# Substitutions in a minibinder against HypC

The target is the hydrogenase assembly protein HypC from Vibrio.

Target sequence: MCLCIPSRVLSVDEDAMTAKVDTLGVCKEISTHLISDSIAVGDHLLVHVGFAISKINQQEAETNLATYEALLAEMEREDVAVLLS

Starting binder sequence: SNAARIEAAIKQARDGAQYAVDYIRDHLDAGRVTRFALMQYLSGIEYLLDVYNGVIDEYADVDSQNLRDLRRLVRRLEDLRDEVEALIDEIDAQ

The two are predicted to dock like this:
């Protein structure tokens, strides 16, 4: 089961092709190597296992997070930590 | 030039594949790995293999060190996939 969680861009390192993102209140670094479009602070990204998969708009991000709310609430903390790492 | 654009695209893919190999290796080595984590890594590896094999196929005839490196990194991702699958199988056999 592939869980791609929406994350909001806090900063971009264009030279390293990485970004710092906020995922459910947790700040982490992710790879942007798979994204061909420009990325700016405030953009929303779908992130899987340390990689941005695609850019999404704010409505898509909100809908995606709402879909995951009940699932995340029932998951063990260890598994949630994997999604947020 | 067109050749420069192609080489830049191959280099970006190669750099991304290197990041992926390092990320997954580091997380597998970092400690206790649950079945849930292994399933997420497996899904991620399969996605990346699809992307990077697509790049290799698109530029198959280009003479580029970055493309040779990308092919090598794809083989490393395949080895990581096999390792993750074996770990999942070990858990499921218990």

All structures and binding effects described here are computed, and none has been measured.

## M39L + V51T + Y52L

This design ranks about level with the starting binder, which remains the reference. In the binder's second helix, position 39 has no persistent target contact with either residue, and position 51 only grazes target Leu34. Binder Tyr52 rests against Leu34, whereas the shorter leucine hardly reaches it, suggesting that this contact is dispensable.

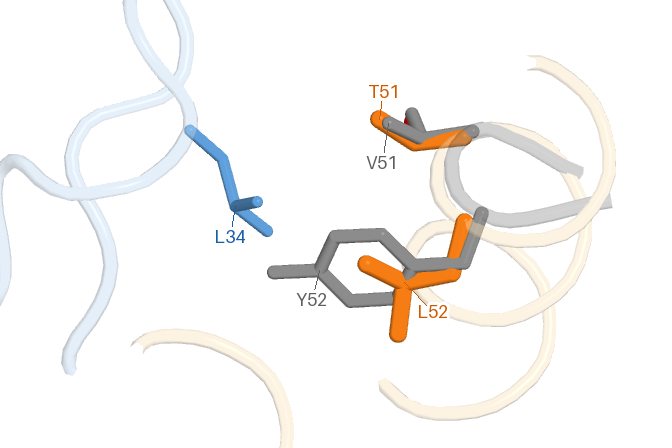
Y52L and V51T beside target Leu34, with old side chains in gray, new ones in orange and target residues in blue. Each close-up shows one of several predicted models, with close polar atoms joined by dashes; the text goes by what most predictions agree on, which may be fewer bonds.

## D15T + Y23V + F36M + Q40S

The predicted effect is strongly negative, and no reliable binding pose emerges. In the reference, Phe36 of the binder's second helix lies among target Leu3, Met75, Asp79, Val82 and Leu83, while nearby Gln40 hydrogen-bonds to the target's N-terminal backbone. Binder Tyr23, in the first helix, covers target Val49 and Gly50. Losing both rings and shortening Gln40 plausibly removes too much of the fit.

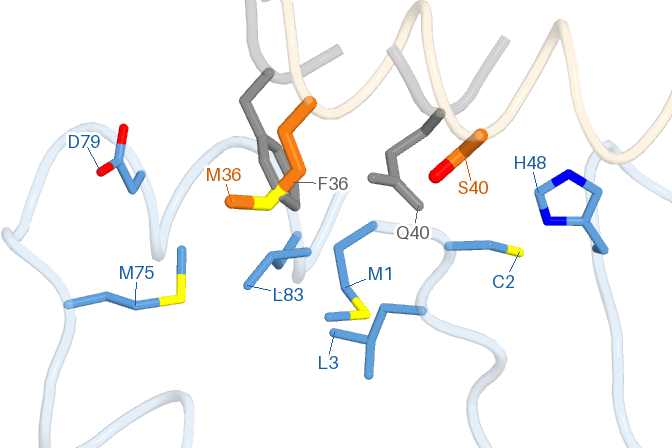
Q40S and F36M near target Met1, Leu3, His48, Met75 and Leu83.

## Q12R + T34S + F36L

This is a far poorer predicted binder, and its placement is uncertain. In the reference, binder Gln12 meets target Met17 and the His33 backbone, and the binder's loop residue Thr34 touches target Glu78. Leucine at 36 stays hydrophobic but lacks phenylalanine's broad face. That may matter, although the companion substitutions could also be responsible.

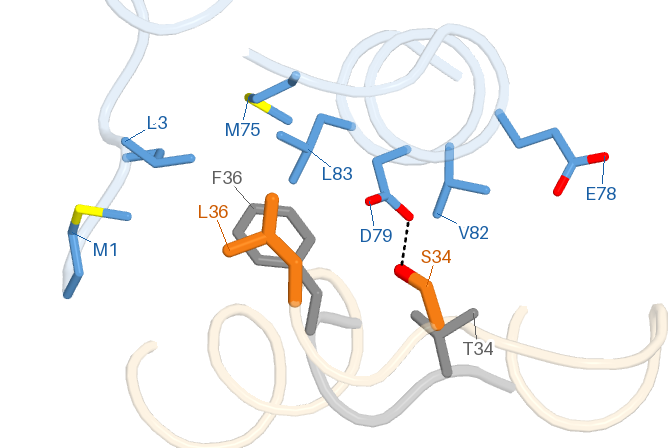
F36L and T34S near target Leu3, Met75, Glu78, Asp79, Val82 and Leu83.

## A9E + R32Y

The pair ranks higher and becomes the reference. Binder position 9 stays clear of the target. In the binder's loop, Arg32 has no lasting contact, but Tyr32 lies against target Val82 and Ser85, so its ring is the likelier source of the gain. New hydrogen bonds also link binder Tyr19, His27 and Ser43 to target Glu29, Ser85 and His48, respectively, while binder Tyr23 loses its bond to Ser85.

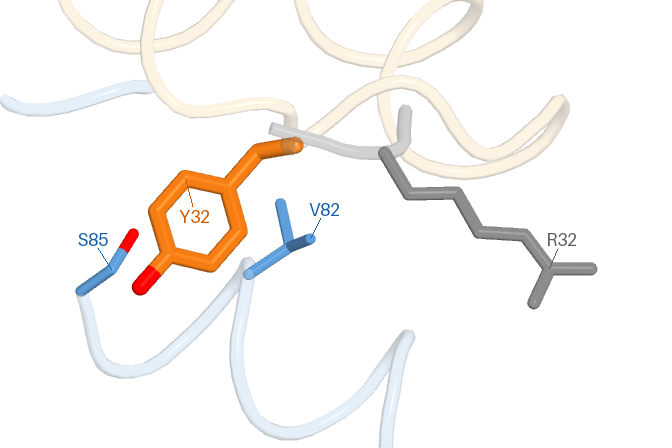
R32Y beside target Val82 and Ser85, with the old binder laid onto the new pose.

## Y19S + Q40A

These substitutions are computed to be highly unfavorable, leaving no dependable pose. In the reference, Tyr19 of the binder's first helix contacts target Thr18 and Ser31 and bonds to Glu29. Binder Gln40 bonds to the target's Leu3 backbone and leans on His48. Serine probably cannot span the tyrosine's distance, and alanine has no side-chain group for hydrogen bonding.

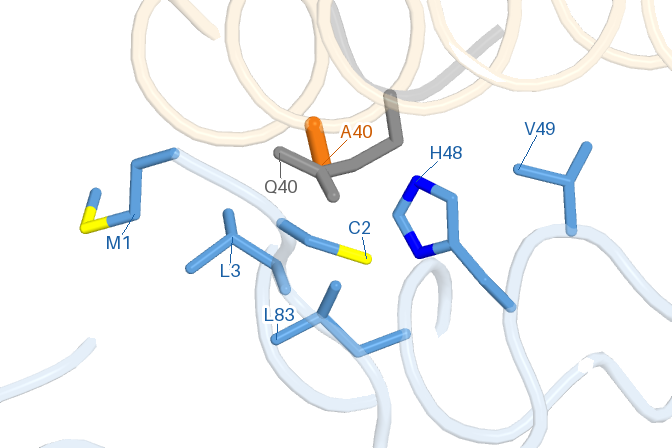
Q40A near target Cys2, Leu3 and His48.

## Q12H + Y19S + A37V + V51L

The design ranks much lower and cannot be placed with confidence. The binder again loses Tyr19, this time with Gln40 intact, which adds to the suspicion that the tyrosine matters. However, histidine may miss Gln12's bond to the target's His33 backbone, and valine adds bulk where binder Ala37 already meets target Val82.

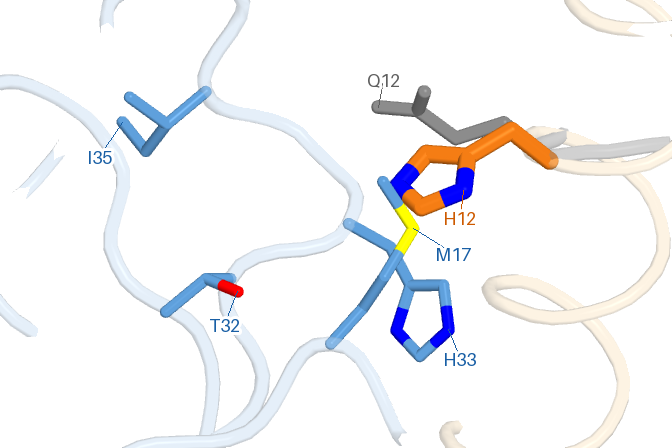
Q12H near target Met17 and His33, with the variant laid onto the earlier design's pose.

## Q12I + Y23H + Q40Y

The predicted effect is negative. Binder Ile12 contacts target Met17 and His33 but cannot supply glutamine's hydrogen bond, while binder His23 still covers target Val49 and Gly50. Binder Tyr40 spreads across Leu3, His48, Val49, Val82 and Leu83 of the target, trading a bond to the Leu3 backbone for one to that of Val49. Binder Tyr19 also loses target Glu29, and the wider packing apparently fails to compensate.

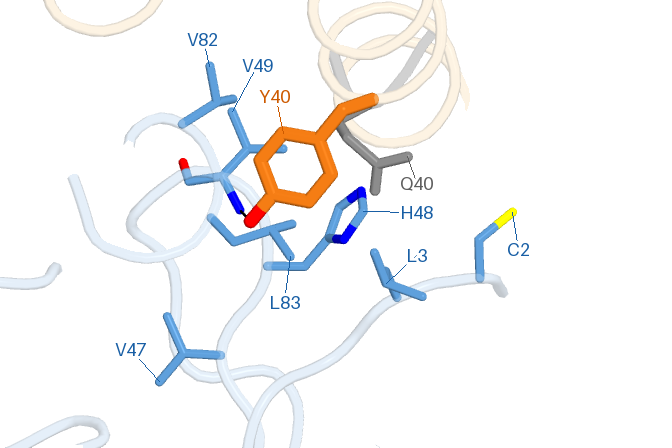
Q40Y among target Leu3, His48, Val49, Val82 and Leu83.

## Q12M + Y19N + Q40V

A much poorer predicted binder results, with no trustworthy pose. Methionine and valine remove the amides through which binder Gln12 and Gln40 engage the target backbone, and asparagine lacks the ring and reach of Tyr19. Any of these losses could contribute.

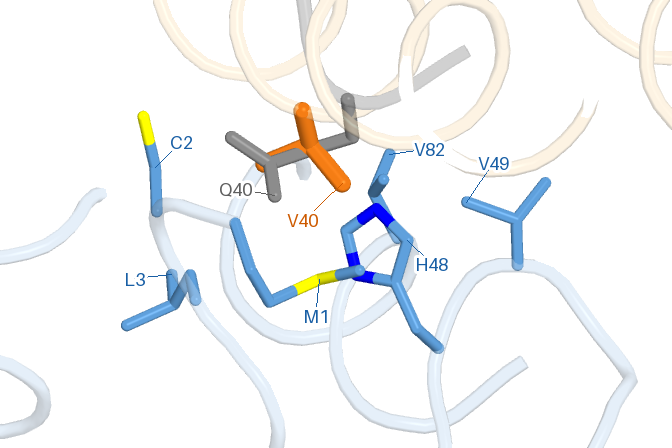
Q40V near target Leu3, His48 and Val49.

## Q12R + A20G + G44A

This combination is computed to be favorable and becomes the reference. Binder Arg12 keeps glutamine's contact with target Met17 and bonds to the backbones of both His33 and Ile35. Its long, hydrogen-donating side chain seems suited to this target loop, so the earlier setback with Q12R probably came from T34S or F36L. Binder Gly20 largely gives up alanine's contact with target Phe51, while Ala44 adds a methyl group against target Val49. The individual contributions are unresolved.

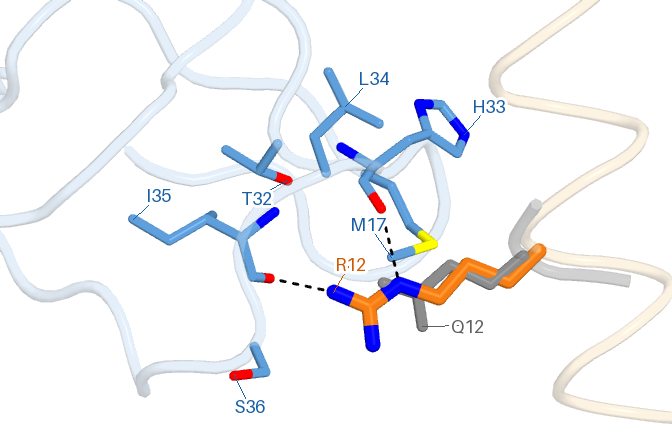
Q12R beside target Met17, His33 and Ile35.

## G16N + Y23F + Y32F + S43Q

The design ranks far lower, and its pose is unresolved. Both binder tyrosines keep their rings but lose their hydroxyls, though neither hydrogen-bonds to the target in the reference. Crowding is another possibility: binder Gly16 lies close to target His33 and Phe51, and the small Ser43 already touches target Cys2 and bonds to His48.

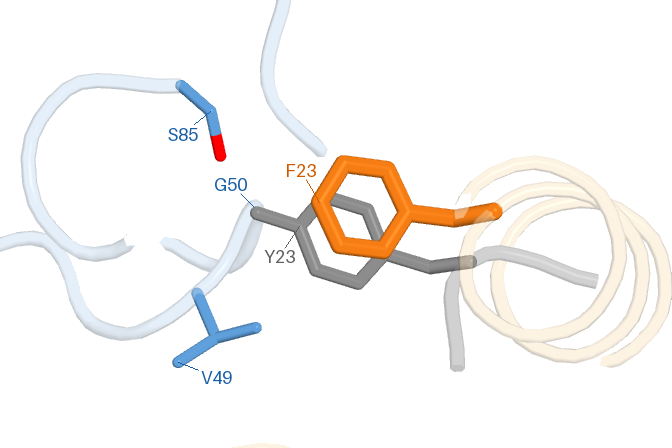
Y23F near target Val49, Gly50 and Ser85.

## T34S + Y41L

The predicted effect is markedly negative. Binder Ser34 preserves threonine's hydrogen bond to target Asp79 but, lacking the methyl group, loses the packing on Glu78. Position 41, in the binder's second helix, is marginal with either residue. Elsewhere, binder Arg12, Tyr19 and Tyr32 lose interactions with target His33, Glu29 and Val82, respectively, hinting at a shift across the interface.

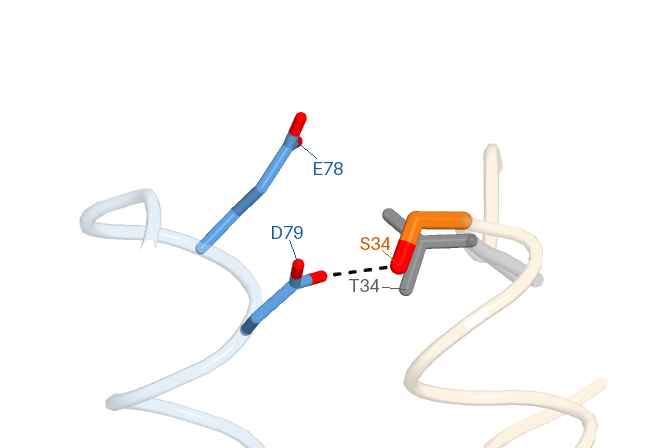
T34S beside target Glu78 and Asp79.

## R12W + Y41W + L48V

This set is computed to be very unfavorable and yields no credible pose. A rigid tryptophan is unlikely to reproduce binder Arg12's bonds to the target backbone, and another adds bulk at position 41. Valine shortens binder Leu48, possibly leaving a gap against the hydrophobic target residues Leu34 and Phe51.

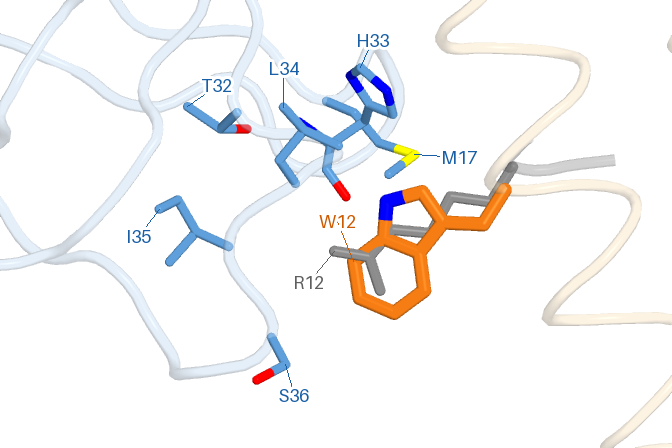
R12W near target Met17, His33 and Ile35.

## D15Y + Y32N

The pair ranks much lower. Binder Tyr15 merely brushes target Met17, much as aspartate brushes His33. Binder Asn32 loses tyrosine's packing on target Val82 and Ser85, and the bonds from binder Tyr19 and His27 disappear too. Although other contacts form, the result supports a role for the ring at 32.

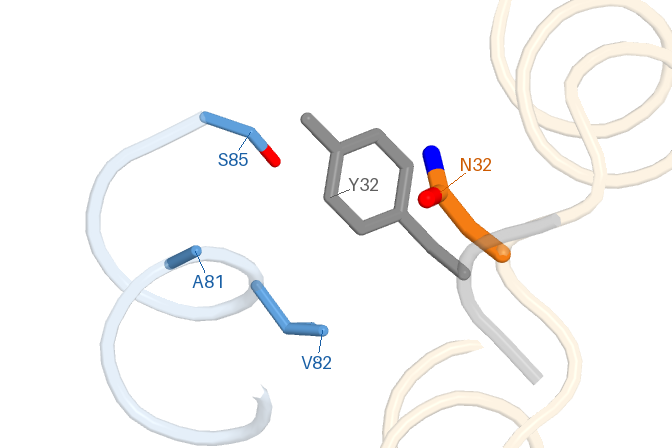
Y32N near target Ala81, Val82 and Ser85.

## G16D + A44V

This is a considerably poorer predicted binder. Both new residues gain contacts: binder Asp16 bonds to target Ser31 and His33, and Val44 reaches target His48 and Phe51 as well as Val49. Yet binder Arg12 loses its bonds to the His33 and Ile35 backbones, and Tyr19 loses Glu29. Larger side chains at these close approaches may displace more valuable interactions.

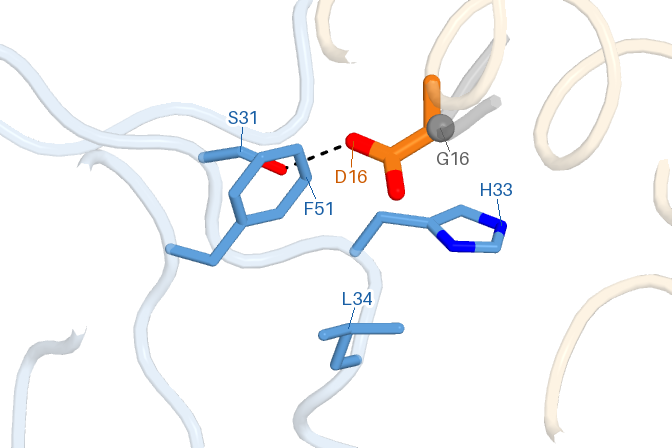
G16D beside target Ser31, His33 and Phe51.

## N2M + D15G + V33R + E85R

The predicted effect is positive, and this design becomes the reference. Binder positions 2, 33 and 85 have no sustained target contact before or after, and position 15 only skims target His33. Binder Phe36 regains contact with target Val82, while binder Ser43 and Tyr52 lose interactions. These contacts do not explain the gain, though a less negative binder might suit the acidic target.

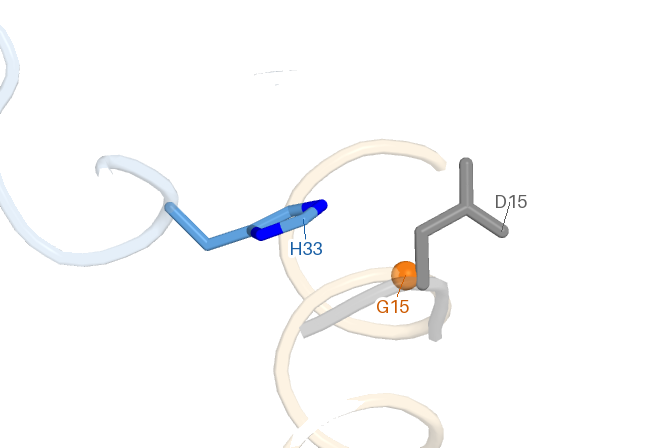
D15G near target His33.

## H27N + Y47L

The design ranks lower. In the binder's first helix, Asn27 preserves histidine's hydrogen bond to target Ser85. In the second, Tyr47 lies on target Leu34 and Ile53, which Leu47 scarcely reaches. Reduced cover of this hydrophobic patch is a likely cost, alongside lost contacts from binder Tyr19, Tyr32 and Phe36.

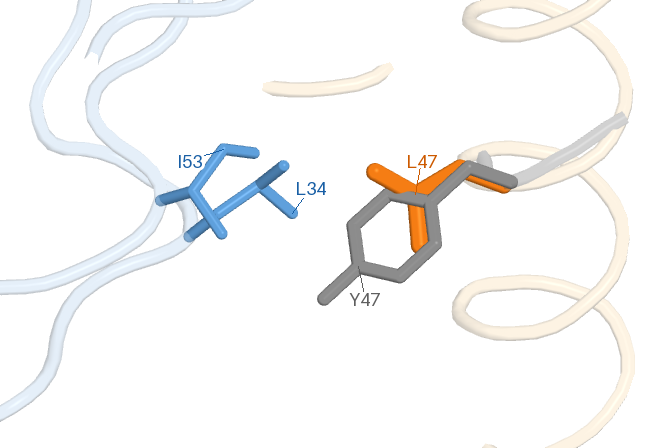
Y47L beside target Leu34 and Ile53.

## G16L + Y19F + F36H

The combination is computed to be strongly unfavorable, with no convincing pose. Leucine adds bulk at binder position 16, and Phe19 lacks the hydroxyl that bonds to target Glu29. Histidine puts a smaller, polar ring into the largely hydrophobic site of binder Phe36. Each is a plausible liability.

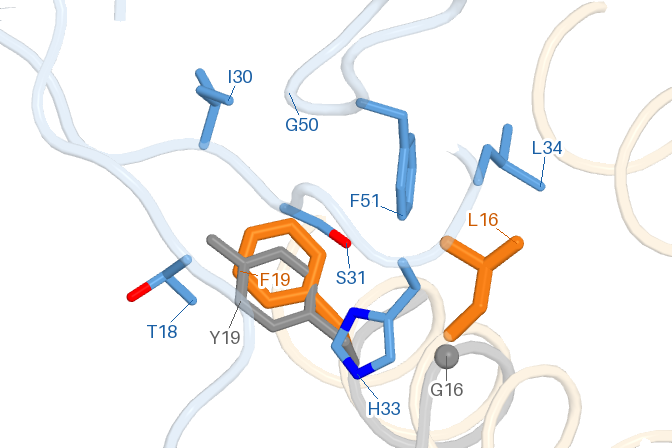
Y19F and G16L near target Ser31, His33 and Phe51.

## R12K + A37H

The predicted effect is negative. Binder Lys12 keeps the positive charge and the bond to the target's Ile35 backbone, but loses those that arginine makes in this reference to Thr32 and His33. Arginine's branched tip therefore seems to offer more than charge. Binder His37 touches target Val82 as alanine does, but neighboring Phe36 loses that contact, so crowding may contribute.

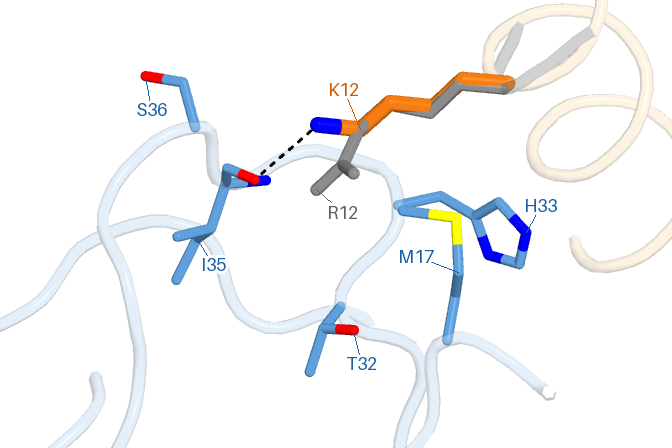
R12K beside target Thr32, His33 and Ile35.

## What the predictions favor

The best design overall carries A9E + R32Y, Q12R + A20G + G44A and N2M + D15G + V33R + E85R. It ranks far higher than the starting binder, and its interface is modelled with confidence.

Final binder sequence: SMAARIEAEIKRARGGAQYGVDYIRDHLDAGYRTRFALMQYLSAIEYLLDVYNGVIDEYADVDSQNLRDLRRLVRRLEDLRDEVRALIDEIDAQ

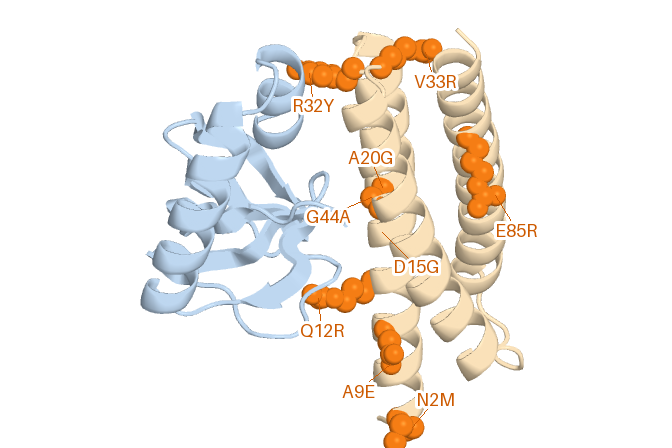
The final complex, with the target in pale blue, the binder in pale orange and side chains that differ from the start as orange spheres.

Because substitutions come in groups, preferences at single positions remain inferences. For polar recognition, the predictions favor binder Arg12 against the backbone of target Thr32, His33 and Ile35, Tyr19 with its hydroxyl at target Glu29, and Gln40 with its amide at target Leu3 and His48. Binder Thr34 offers both a bond to target Asp79 and packing on Glu78.

For packing, they favor aromatic rings: binder Phe36 among target Leu3, Met75, Val82 and Leu83, Tyr32 on Val82 and Ser85, and Tyr23 on Val49 and Gly50. Binder Tyr47 and Leu48 cover the hydrophobic patch formed by target Leu34, Phe51 and Ile53.

Small residues are preferred at binder positions 16, 37 and 44. The changes to avoid are adding bulk there, shrinking the interface rings, and giving up hydrogen bonds to the target backbone for extra contact elsewhere.